The target was N-(5'-phosphoribosyl)anthranilate isomerase from Chlorobium phaeobacteroides.

Target sequence: MTKIKICGITNPDDAIASCTAGADALGFNFSKASPRYIQPETALSIIEKLPPFISCVGVFVEQEPHEVNQICNLCRLDHAQLHAERYTAEKAVAVRGAKVIRVFRTGPDFTIDVVRTFAEETGITSFLFDAYRPGQPGGTGHVIEQQLAQKIFRETEHIGFGILAGGLKPENVAEATSTVRPYAVDTASGVEESPGRKNHQKIRDFVSAVHRSAELL

Starting minibinder sequence: SKYERAIEAADARLIKLEDRLDEVDDALWAVLEEPESGAKEEKVRALRAEKAEIRRQMEEVEREKARFDRLLAAARASSSSSSSSSSQ

The two are predicted to dock like this:
Amino acid sequence: MTKIKICGITNPDDAIASCTAGADALGFNFSKASPRYIQPETALSIIEKLPPFISCVGVFVEQEPHEVNQICNLCRLDHAQLHAERYTAEKAVAVRGAKVIRVFRTGPDFTIDVVRTFAEETGITSFLFDAYRPGQPGGTGHVIEQQLAQKIFRETEHIGFGILAGGLKPENVAEATSTVRPYAVDTASGVEESPGRKNHQKIRDFVSAVHRSAELL
Amino acid sequence: SKYERAIEAADARLIKLEDRLDEVDDALWAVLEEPESGAKEEKVRALRAEKAEIRRQMEEVEREKARFDRLLAAARASSSSSSSSSSQ
Repeated sequence: MTKIKICGITNPDDAIASCTAGADALGFNFSKASPRYIQPETALSIIEKLPPFISCVGVFVEQEPHEVNQICNLCRLDHAQLHAERYTAEKAVAVRGAKVIRVFRTGPDFTIDVVRTFAEETGITSFLFDAYRPGQPGGTGHVIEQQLAQKIFRETEHIGFGILAGGLKPENVAEATSTVRPYAVDTASGVEESPGRKNHQKIRDFVSAVHRSAELL
Repeated sequence: SKYERAIEAADARLIKLEDRLDEVDDALWAVLEEPESGAKEEKVRALRAEKAEIRRQMEEVEREKARFDRLLAAARASSSSSSSSSSQ
């Protein structure tokens, strides 16, 4: 069954609503530049009250590995999602406070070899593929984008576990899930009423769409 | 401290450089859809060179940030050692 991550959690009501709806993981963004930023101490207070078996993922953009490790230890995170090109193999292996998820943007020059080389150099086998969307608002699934994503996930499944991200929302996730067949799907803005505030009905619709598509396989 | 401000400035520069990478990728997507021609090939080469230069600048900022990180850590360690010498 496809796993579901709800990212950009900033408050306890949104966290609990996500868990109740059936999310497997919650994302907490520690980049101060993000409209979904959460202070580590606030994230910890939420994490301590979550039901069991919810994976807690920290999202990092500008932090050096030692800062990442400090936040991972403080919040007791399960994963550190390294969401910037600057997280080289050297920096990624220095993150020891949680299991690493390495983000790859699937831009026009993206290749599978980048993923293979990174995995060989680091031993990291958890990836998030952030699907590039050229200039289109609304995050509609582009046929070419889904075919590219399908190729990426098929060709990387022997290297590790792939998380499909980028513009996923209740209206497109069922098709994306059935076509790409990822290990997990991720959404942030696609289930929000405004940046950093979730729309709980959209969360329920998102989870339902993913579960429905997995059962139809 | 001056080291903390330098680190924050480096982070702001990195974010702007990543935004520029996104803009170059948008342009590259558009050019790649053009019919094959010498003009297209030149545009692609120029955009890829721009990406490489942006990445070089990001590497330079990363090295600078790492240096200030070490200096900040050293400064904090020295201050703690000095203040811990009280004997009562």

Every structure and binding outcome described here was computationally predicted rather than measured.

## Candidate 1

Changing binder Asp22 to Tyr and Glu62 to Asp raised the predicted affinity over the starting design. In the first helix, Tyr22 lay against target Arg105, where the aspartate had formed a salt bridge. An aromatic ring can suit the flat end of an arginine, which may have compensated for the lost charge pair. In the second helix, the shorter Asp62 gave up packing with target Arg86 but kept the salt bridges to Arg86 and Lys91. Both changes were carried forward in the first new incumbent.

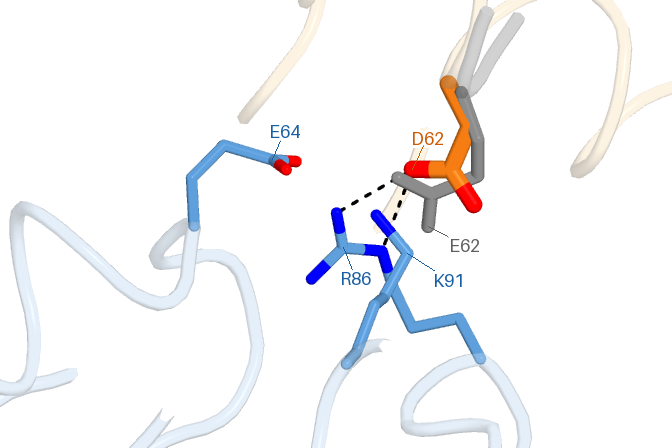
Binder Glu62 to Asp beside target Glu64, Arg86 and Lys91, with the old side chain in gray, the new one in orange and target residues in blue. Throughout, dashed lines are the polar contacts of just the one model drawn; the discussion ignores those that don't recur across predictions.

## Candidate 2

When binder Leu14 to Asn and Glu18 to Phe were modeled, the complex was destabilized. Leu14 had rested against target Arg86, which the polar asparagine only grazed. Phe18 met target His83 and Ala84 but could not reproduce the glutamate's salt bridge to Arg105 or its hydrogen bond to the Glu85 backbone. Either loss in the first helix could have been responsible, and the incumbent stood.

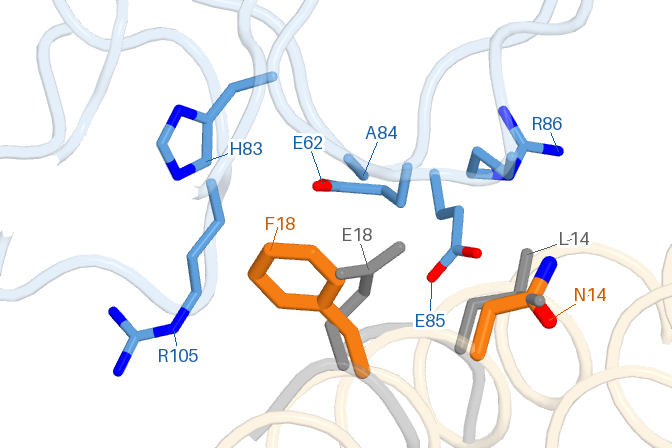
Binder Leu14 to Asn and Glu18 to Phe, with target His83, Ala84, Glu85, Arg86 and Arg105.

## Candidate 3

Introducing Glu18 to Lys and Asp25 to Trp into the binder was expected to make binding much weaker. Both acids had formed salt bridges with target Arg105, and Asp25 had also touched Pro108. No reliable binding arrangement emerged, so the new contacts could not be assessed. Removing two partners of the arginine while placing a positive charge nearby was a plausible cause, as was the bulk of tryptophan. Neither change was kept.

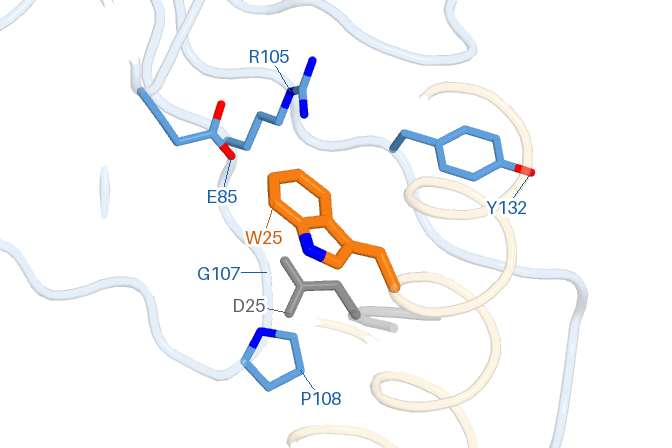
Binder Asp25 to Trp, with target Arg105, Gly107, Pro108 and Tyr132.

## Candidate 4

The model indicated that binder Arg48 to Gln and Asp69 to Asn, both in the second helix, weakened the interface. The neutral Gln48 lost the salt bridge to target Asp109, although binder Arg55 gained one. Asn69 removed a negative charge from beside target Glu64 and Glu67, but it also lost contact with His66 and scarcely reached Glu64. Any relief from repulsion apparently did not offset the lost contacts, and the incumbent was retained.

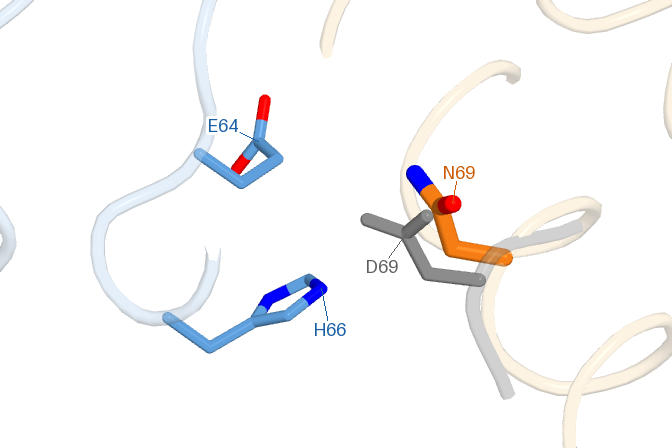
Binder Asp69 to Asn, with target Glu64 and His66.

## Candidate 5

With binder Ala27 changed to Val and Asp62 to Trp, predicted binding fell far below that of the incumbent. Position 27 made no lasting contact with the target in either form. Trp62 leaned on target Arg86 but forfeited the salt bridges to Arg86 and Lys91, and binder Leu14 and Glu18 lost contacts with the same target loop. This suggested that the basic patch preferred an acid to a bulky ring, though an indirect effect of Val27 could not be excluded. The pair was discarded.

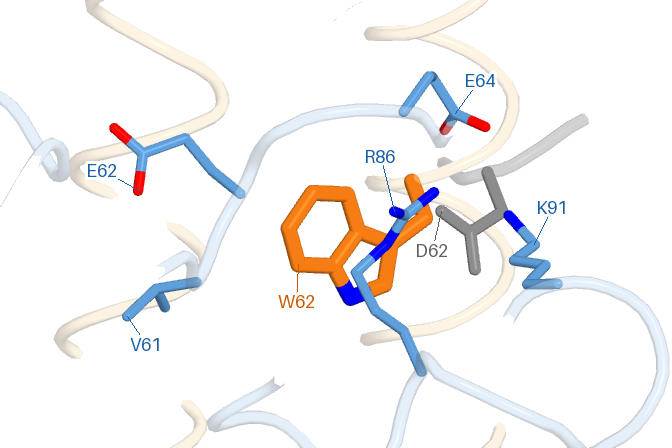
Binder Asp62 to Trp, with target Glu64, Arg86 and Lys91.

## Candidate 6

Were binder Glu18 to Asp and Leu32 to Lys adopted, the target was predicted to be held more weakly. Asp18 only brushed target Arg105, losing the glutamate's salt bridge and its contacts with Ala84 and Glu85. Lys32 largely withdrew from target Pro108, whose nonpolar ring had been a natural partner for leucine. Binder Asp26 gained a salt bridge to target Arg133, evidently without making up the difference. The incumbent remained.

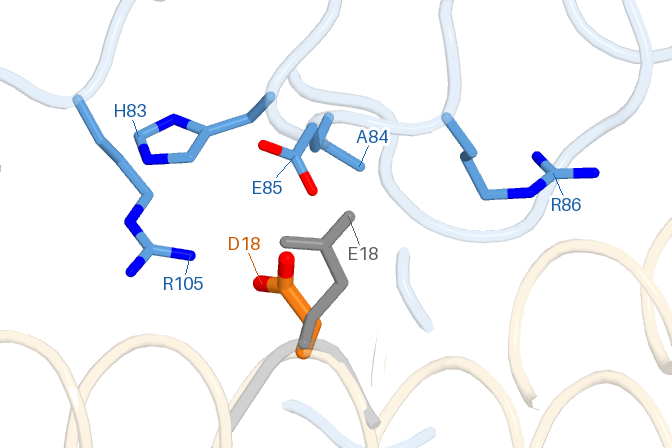
Binder Glu18 to Asp, with target Ala84, Glu85 and Arg105.

## Candidate 7

Changing binder Leu14 to Tyr and Asp69 to Ile increased the computed affinity. Tyr14 preserved the packing against target Arg86 and added a hydrogen bond to its backbone, which leucine's side chain could not make. Ile69 replaced an acid close to target Glu64 and Glu67 with a nonpolar group resting on Glu64. Elsewhere, binder Asp11 gained a salt bridge to target Arg86, and binder Glu33 reached target Thr140 and Gly141. Both changes were chemically plausible contributors, and this candidate became the incumbent.

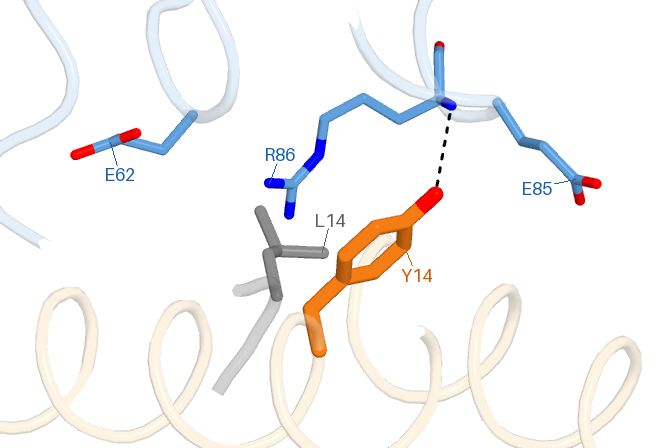
Binder Leu14 to Tyr, with target Glu62, Glu85 and Arg86.

## Candidate 8

When binder Leu28 to Tyr and Glu33 to Thr were modeled, the stability of the complex was essentially unaffected. Tyr28 kept the contact with target Pro108 and extended to Asp109, while binder Arg48 lost its salt bridge to that aspartate. The shorter Thr33 still touched target Thr140 but lost the contact with Ile144 and the hydrogen bonds to Thr140 and Gly141. Gains and losses may have cancelled, and the incumbent was kept.

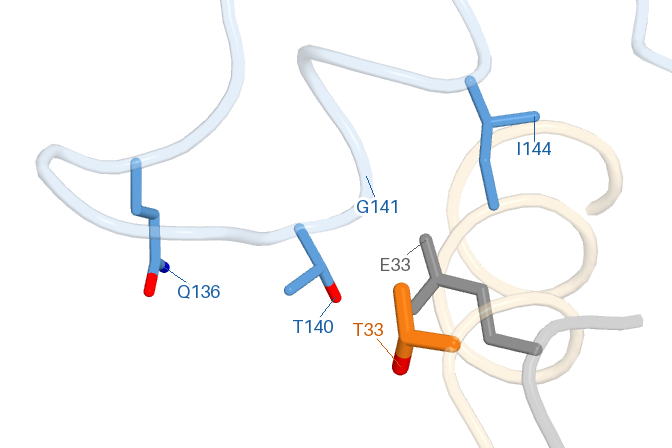
Binder Glu33 to Thr, with target Thr140, Gly141 and Ile144.

## Candidate 9

Adding Ala30 to Arg and Glu33 to Phe to the binder was expected to loosen binding. Neither residue at position 30 engaged the target consistently. Phe33 touched only target Ile144, without the glutamate's hydrogen bonds, and binder Trp29 lost its packing and hydrogen bond with target Glu145 while gaining Pro134. Since Thr33 had lost the same bonds in a candidate that held level, the disturbance of Trp29 may have mattered more. The changes were not retained.

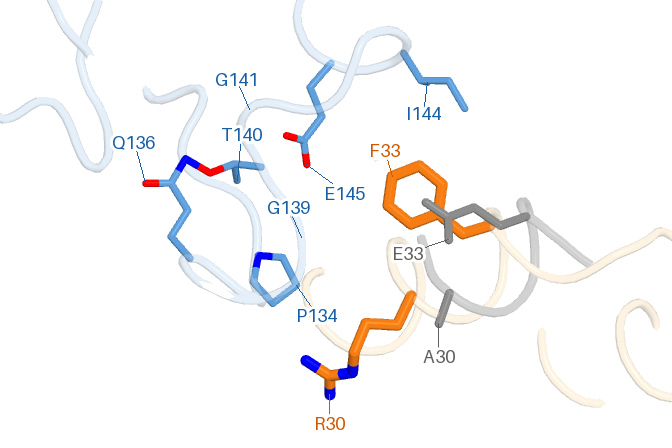
Binder Ala30 to Arg and Glu33 to Phe, with target Pro134, Thr140, Gly141, Ile144 and Glu145.

## Candidate 10

According to the model, returning binder Tyr22 to Asp and Ile69 to Asp weakened the interface. Asp22 recovered its salt bridge to target Arg105 in place of the ring contact. Asp69 formed a hydrogen bond to target His66 but again sat near the like charge of Glu67. Binder Trp29 and Leu32 also lost contacts with target Glu145 and Pro108, respectively. The new polar bonds thus seemed worth less than the packing they replaced, and the incumbent stood.

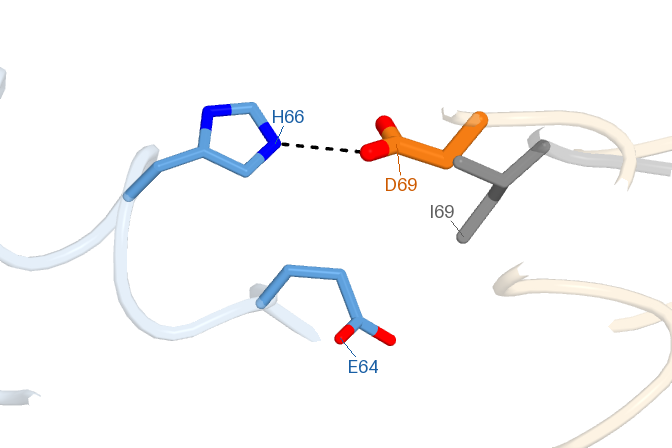
Binder Ile69 to Asp, with target Glu64 and His66.

## Candidate 11

After binder Glu18 to Pro and Leu28 to Arg, predicted binding moved downward relative to the incumbent. Arg28 stayed against target Pro108 and added a salt bridge to Asp109. Position 18, by now only lightly touching target Ala84 and Glu85, instead grazed Val61. The binder shifted on the target, losing the bridge from its Asp11 to Arg86 and the contacts of its Trp29 with Ile144 and Glu145. Proline lacks the backbone hydrogen needed within a helix and may have caused this shift. Neither change was kept.

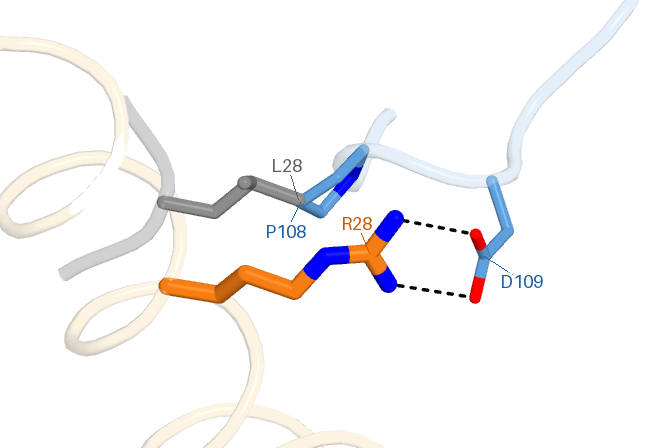
Binder Leu28 to Arg, with target Pro108 and Asp109.

## Candidate 12

With binder Asp11 to Asn and Lys51 to Pro, the target was predicted to be held about equally tightly. Asn11 remained against target Glu62 but lost the salt bridge to Arg86, and Pro51 gave up the bridge to target Asp109. Binder Glu18 made closer contact with target Ala84 and Glu85. The contacts did not readily explain this tolerance, although both charged target residues had other binder partners in the incumbent, which was retained.

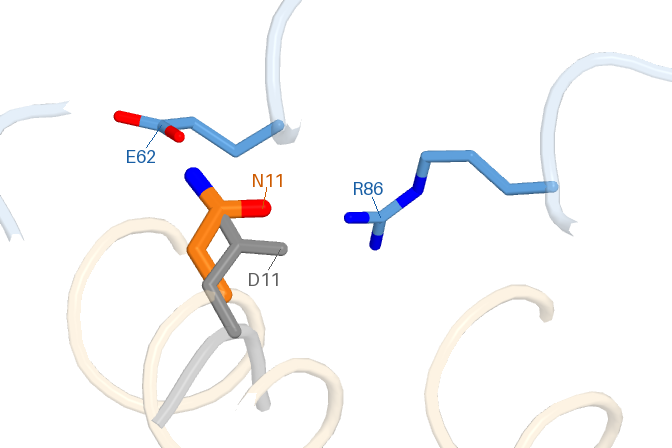
Binder Asp11 to Asn, with target Glu62 and Arg86.

## Candidate 13

Changing binder Asp25 to Phe and Trp29 to Leu sharply lowered the predicted affinity. Asp25 had rested on target Pro108, while Trp29 had spanned target Gly107, Pro108, Ile144, Glu145 and Leu148 and donated a hydrogen bond to Glu145. The model could not place the altered binder reliably. Leucine was probably too small to replace the tryptophan, but this was also the second severe loss involving an aromatic residue at position 25, so either change may have been responsible. Both were discarded.

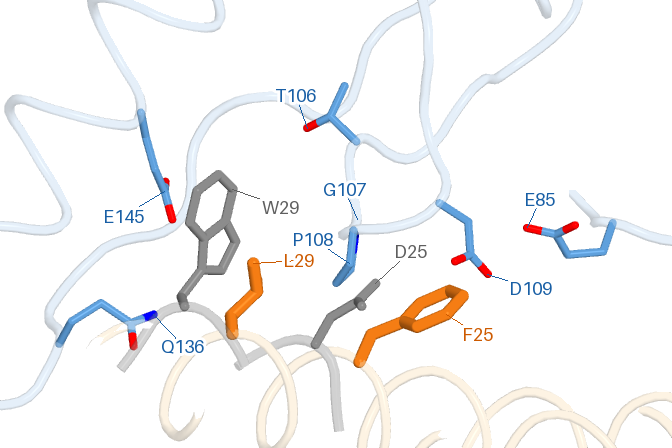
Binder Asp25 to Phe and Trp29 to Leu, with target Gly107, Pro108 and Glu145.

## Candidate 14

Modeling binder Leu28 to Tyr together with Arg48 to Met left the complex about as stable as before. Tyr28 again covered target Pro108 and Asp109, and Met48 stayed in contact with Asp109 without a salt bridge. Unlike the earlier glutamine, methionine kept touching the target, suggesting that packing around Asp109 could stand in for one charge pair. The incumbent was unchanged.

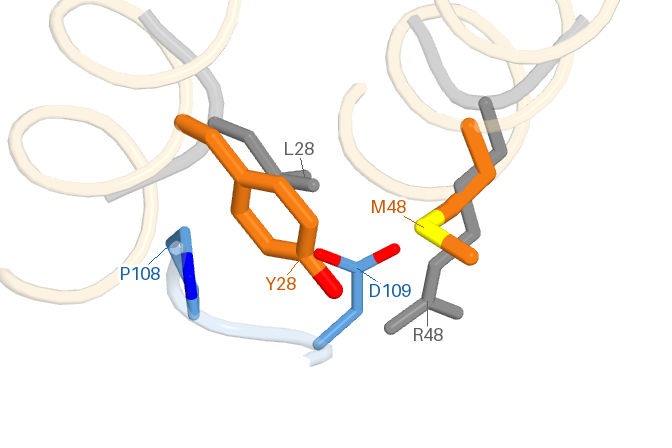
Binder Leu28 to Tyr and Arg48 to Met, with target Pro108 and Asp109.

## Candidate 15

Introducing Tyr14 to Gln and Arg55 to Lys into the binder was expected to make binding weaker. Gln14 still lay against target Arg86 but lacked the hydrogen bond to its backbone, whereas Lys55 preserved the salt bridge to target Glu85. The binder also moved, losing the bridge from its Asp11 to Arg86 and the contacts of its Trp29 with target Ile144 and Glu145. Loss of the tyrosine seemed the likelier cause, though it was not tested alone. The incumbent remained.

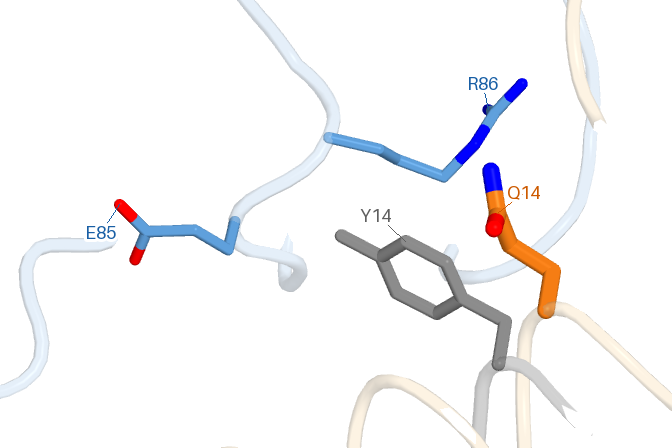
Binder Tyr14 to Gln, with target Glu85 and Arg86.

## Candidate 16

The model indicated that binder Glu18 to Asp and Val61 to Ala strengthened the interface. Where Glu18 had only skimmed target Ala84 and Glu85, Asp18 formed a salt bridge to Arg105. Position 61 had no persistent target contact before or after. Binder Ile15 gained contacts with target Ala33 and Glu62, and binder Leu21 with target Arg105. Asp18 had made no such bridge in candidate 6, so its effect appeared to depend on the surrounding sequence, possibly including Ala61. Both changes passed into the new incumbent.

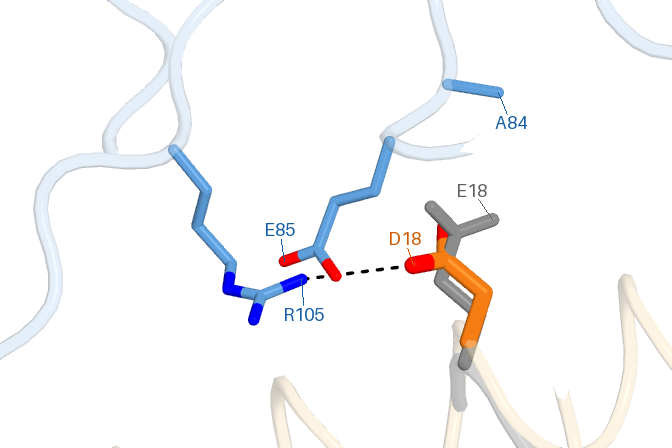
Binder Glu18 to Asp, with target Ala84, Glu85 and Arg105.

## Candidate 17

Following binder Ala30 to Glu and Ser82 to Gly, predicted binding moved neither appreciably up nor down. Neither position, one in the first helix and the other in the serine-rich tail, engaged the target consistently before or after, which fitted the result. Binder Tyr22 gained a contact with target Asp130, but the incumbent was kept.

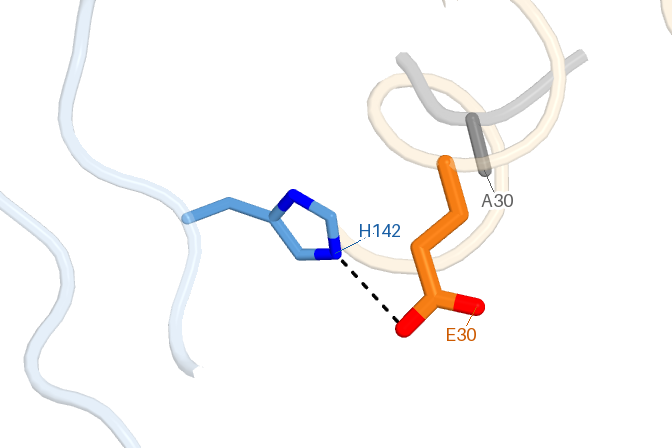
Binder Ala30 to Glu, with target His142.

## Candidate 18

Were binder Leu21 to Pro and Glu23 to Tyr adopted, the target was predicted to be held less tightly. Pro21 lost the leucine's contact with target Arg105, and position 23 remained outside the interface. Binder Asp25 lost its salt bridge to Arg105, although binder Asp18 gained a backbone hydrogen bond to it. Proline may have distorted the first helix where it faced this arginine, and the changes were not retained.

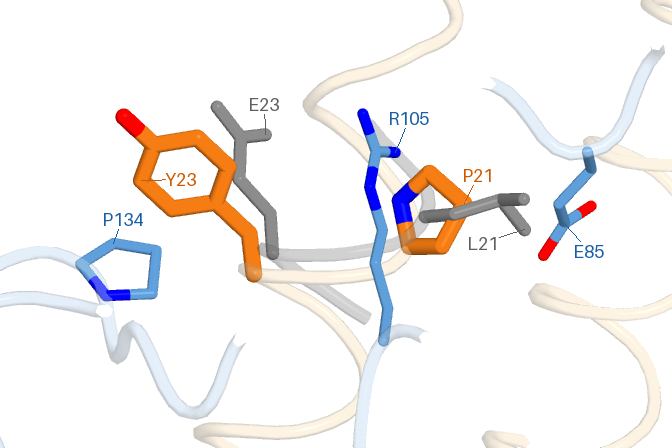
Binder Leu21 to Pro and Glu23 to Tyr, with target Glu85, Arg105 and Pro134.

## The final design

Candidate 16 was the best design overall, with a confidently modeled interface and predicted binding far better than that of the starting design. It carried Leu14 to Tyr, Glu18 to Asp, Asp22 to Tyr, Val61 to Ala, Glu62 to Asp and Asp69 to Ile.

Final sequence: SKYERAIEAADARYIKLDDRLYEVDDALWAVLEEPESGAKEEKVRALRAEKAEIRRQMEEADREKARFIRLLAAARASSSSSSSSSSQ

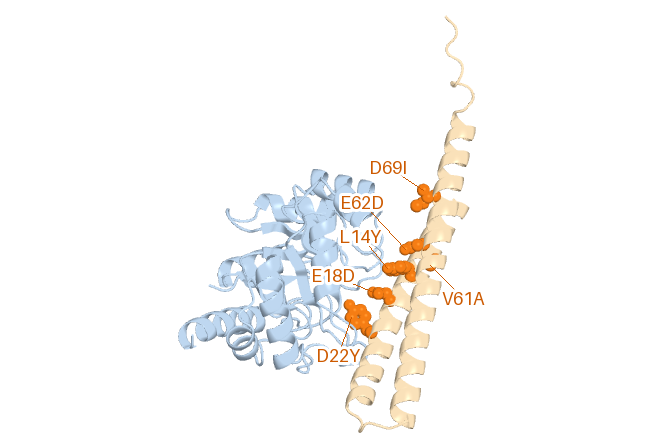
The final complex, with the target in pale blue, the binder in pale orange and side chains differing from the start as orange spheres.

Because changes were always made in pairs, preferences at individual positions remained inferences. The predictions favored surrounding two target arginines with both acids and packing side chains. Target Arg105 received salt bridges from binder Asp18 and Asp25 and was flanked by Leu21 and Tyr22, the latter also hydrogen bonding to target Asp130. Target Arg86 paired with binder Asp11 and Asp62, while Tyr14 supplied a ring and a hydrogen bond to its backbone.

Around target Pro108, the predictions favored nonpolar surface from binder Leu28, Leu32 and the large ring of Trp29, with binder Ile15 playing a similar role at target Ala33 and Val61. Target Asp109 and Glu85 were met by the basic residues at binder positions 48, 51 and 55, although the individual bridges from 48 and 51 appeared dispensable in some settings. Near target Glu64, binder position 69 fared best as a nonpolar residue.

The predictions disfavored candidates with aromatic residues at binder positions 25 or 62, a smaller residue at 29, polar amides at 14, lysine at 32, a basic or aromatic residue at 18, or proline in the stretch of the first helix facing target Arg105.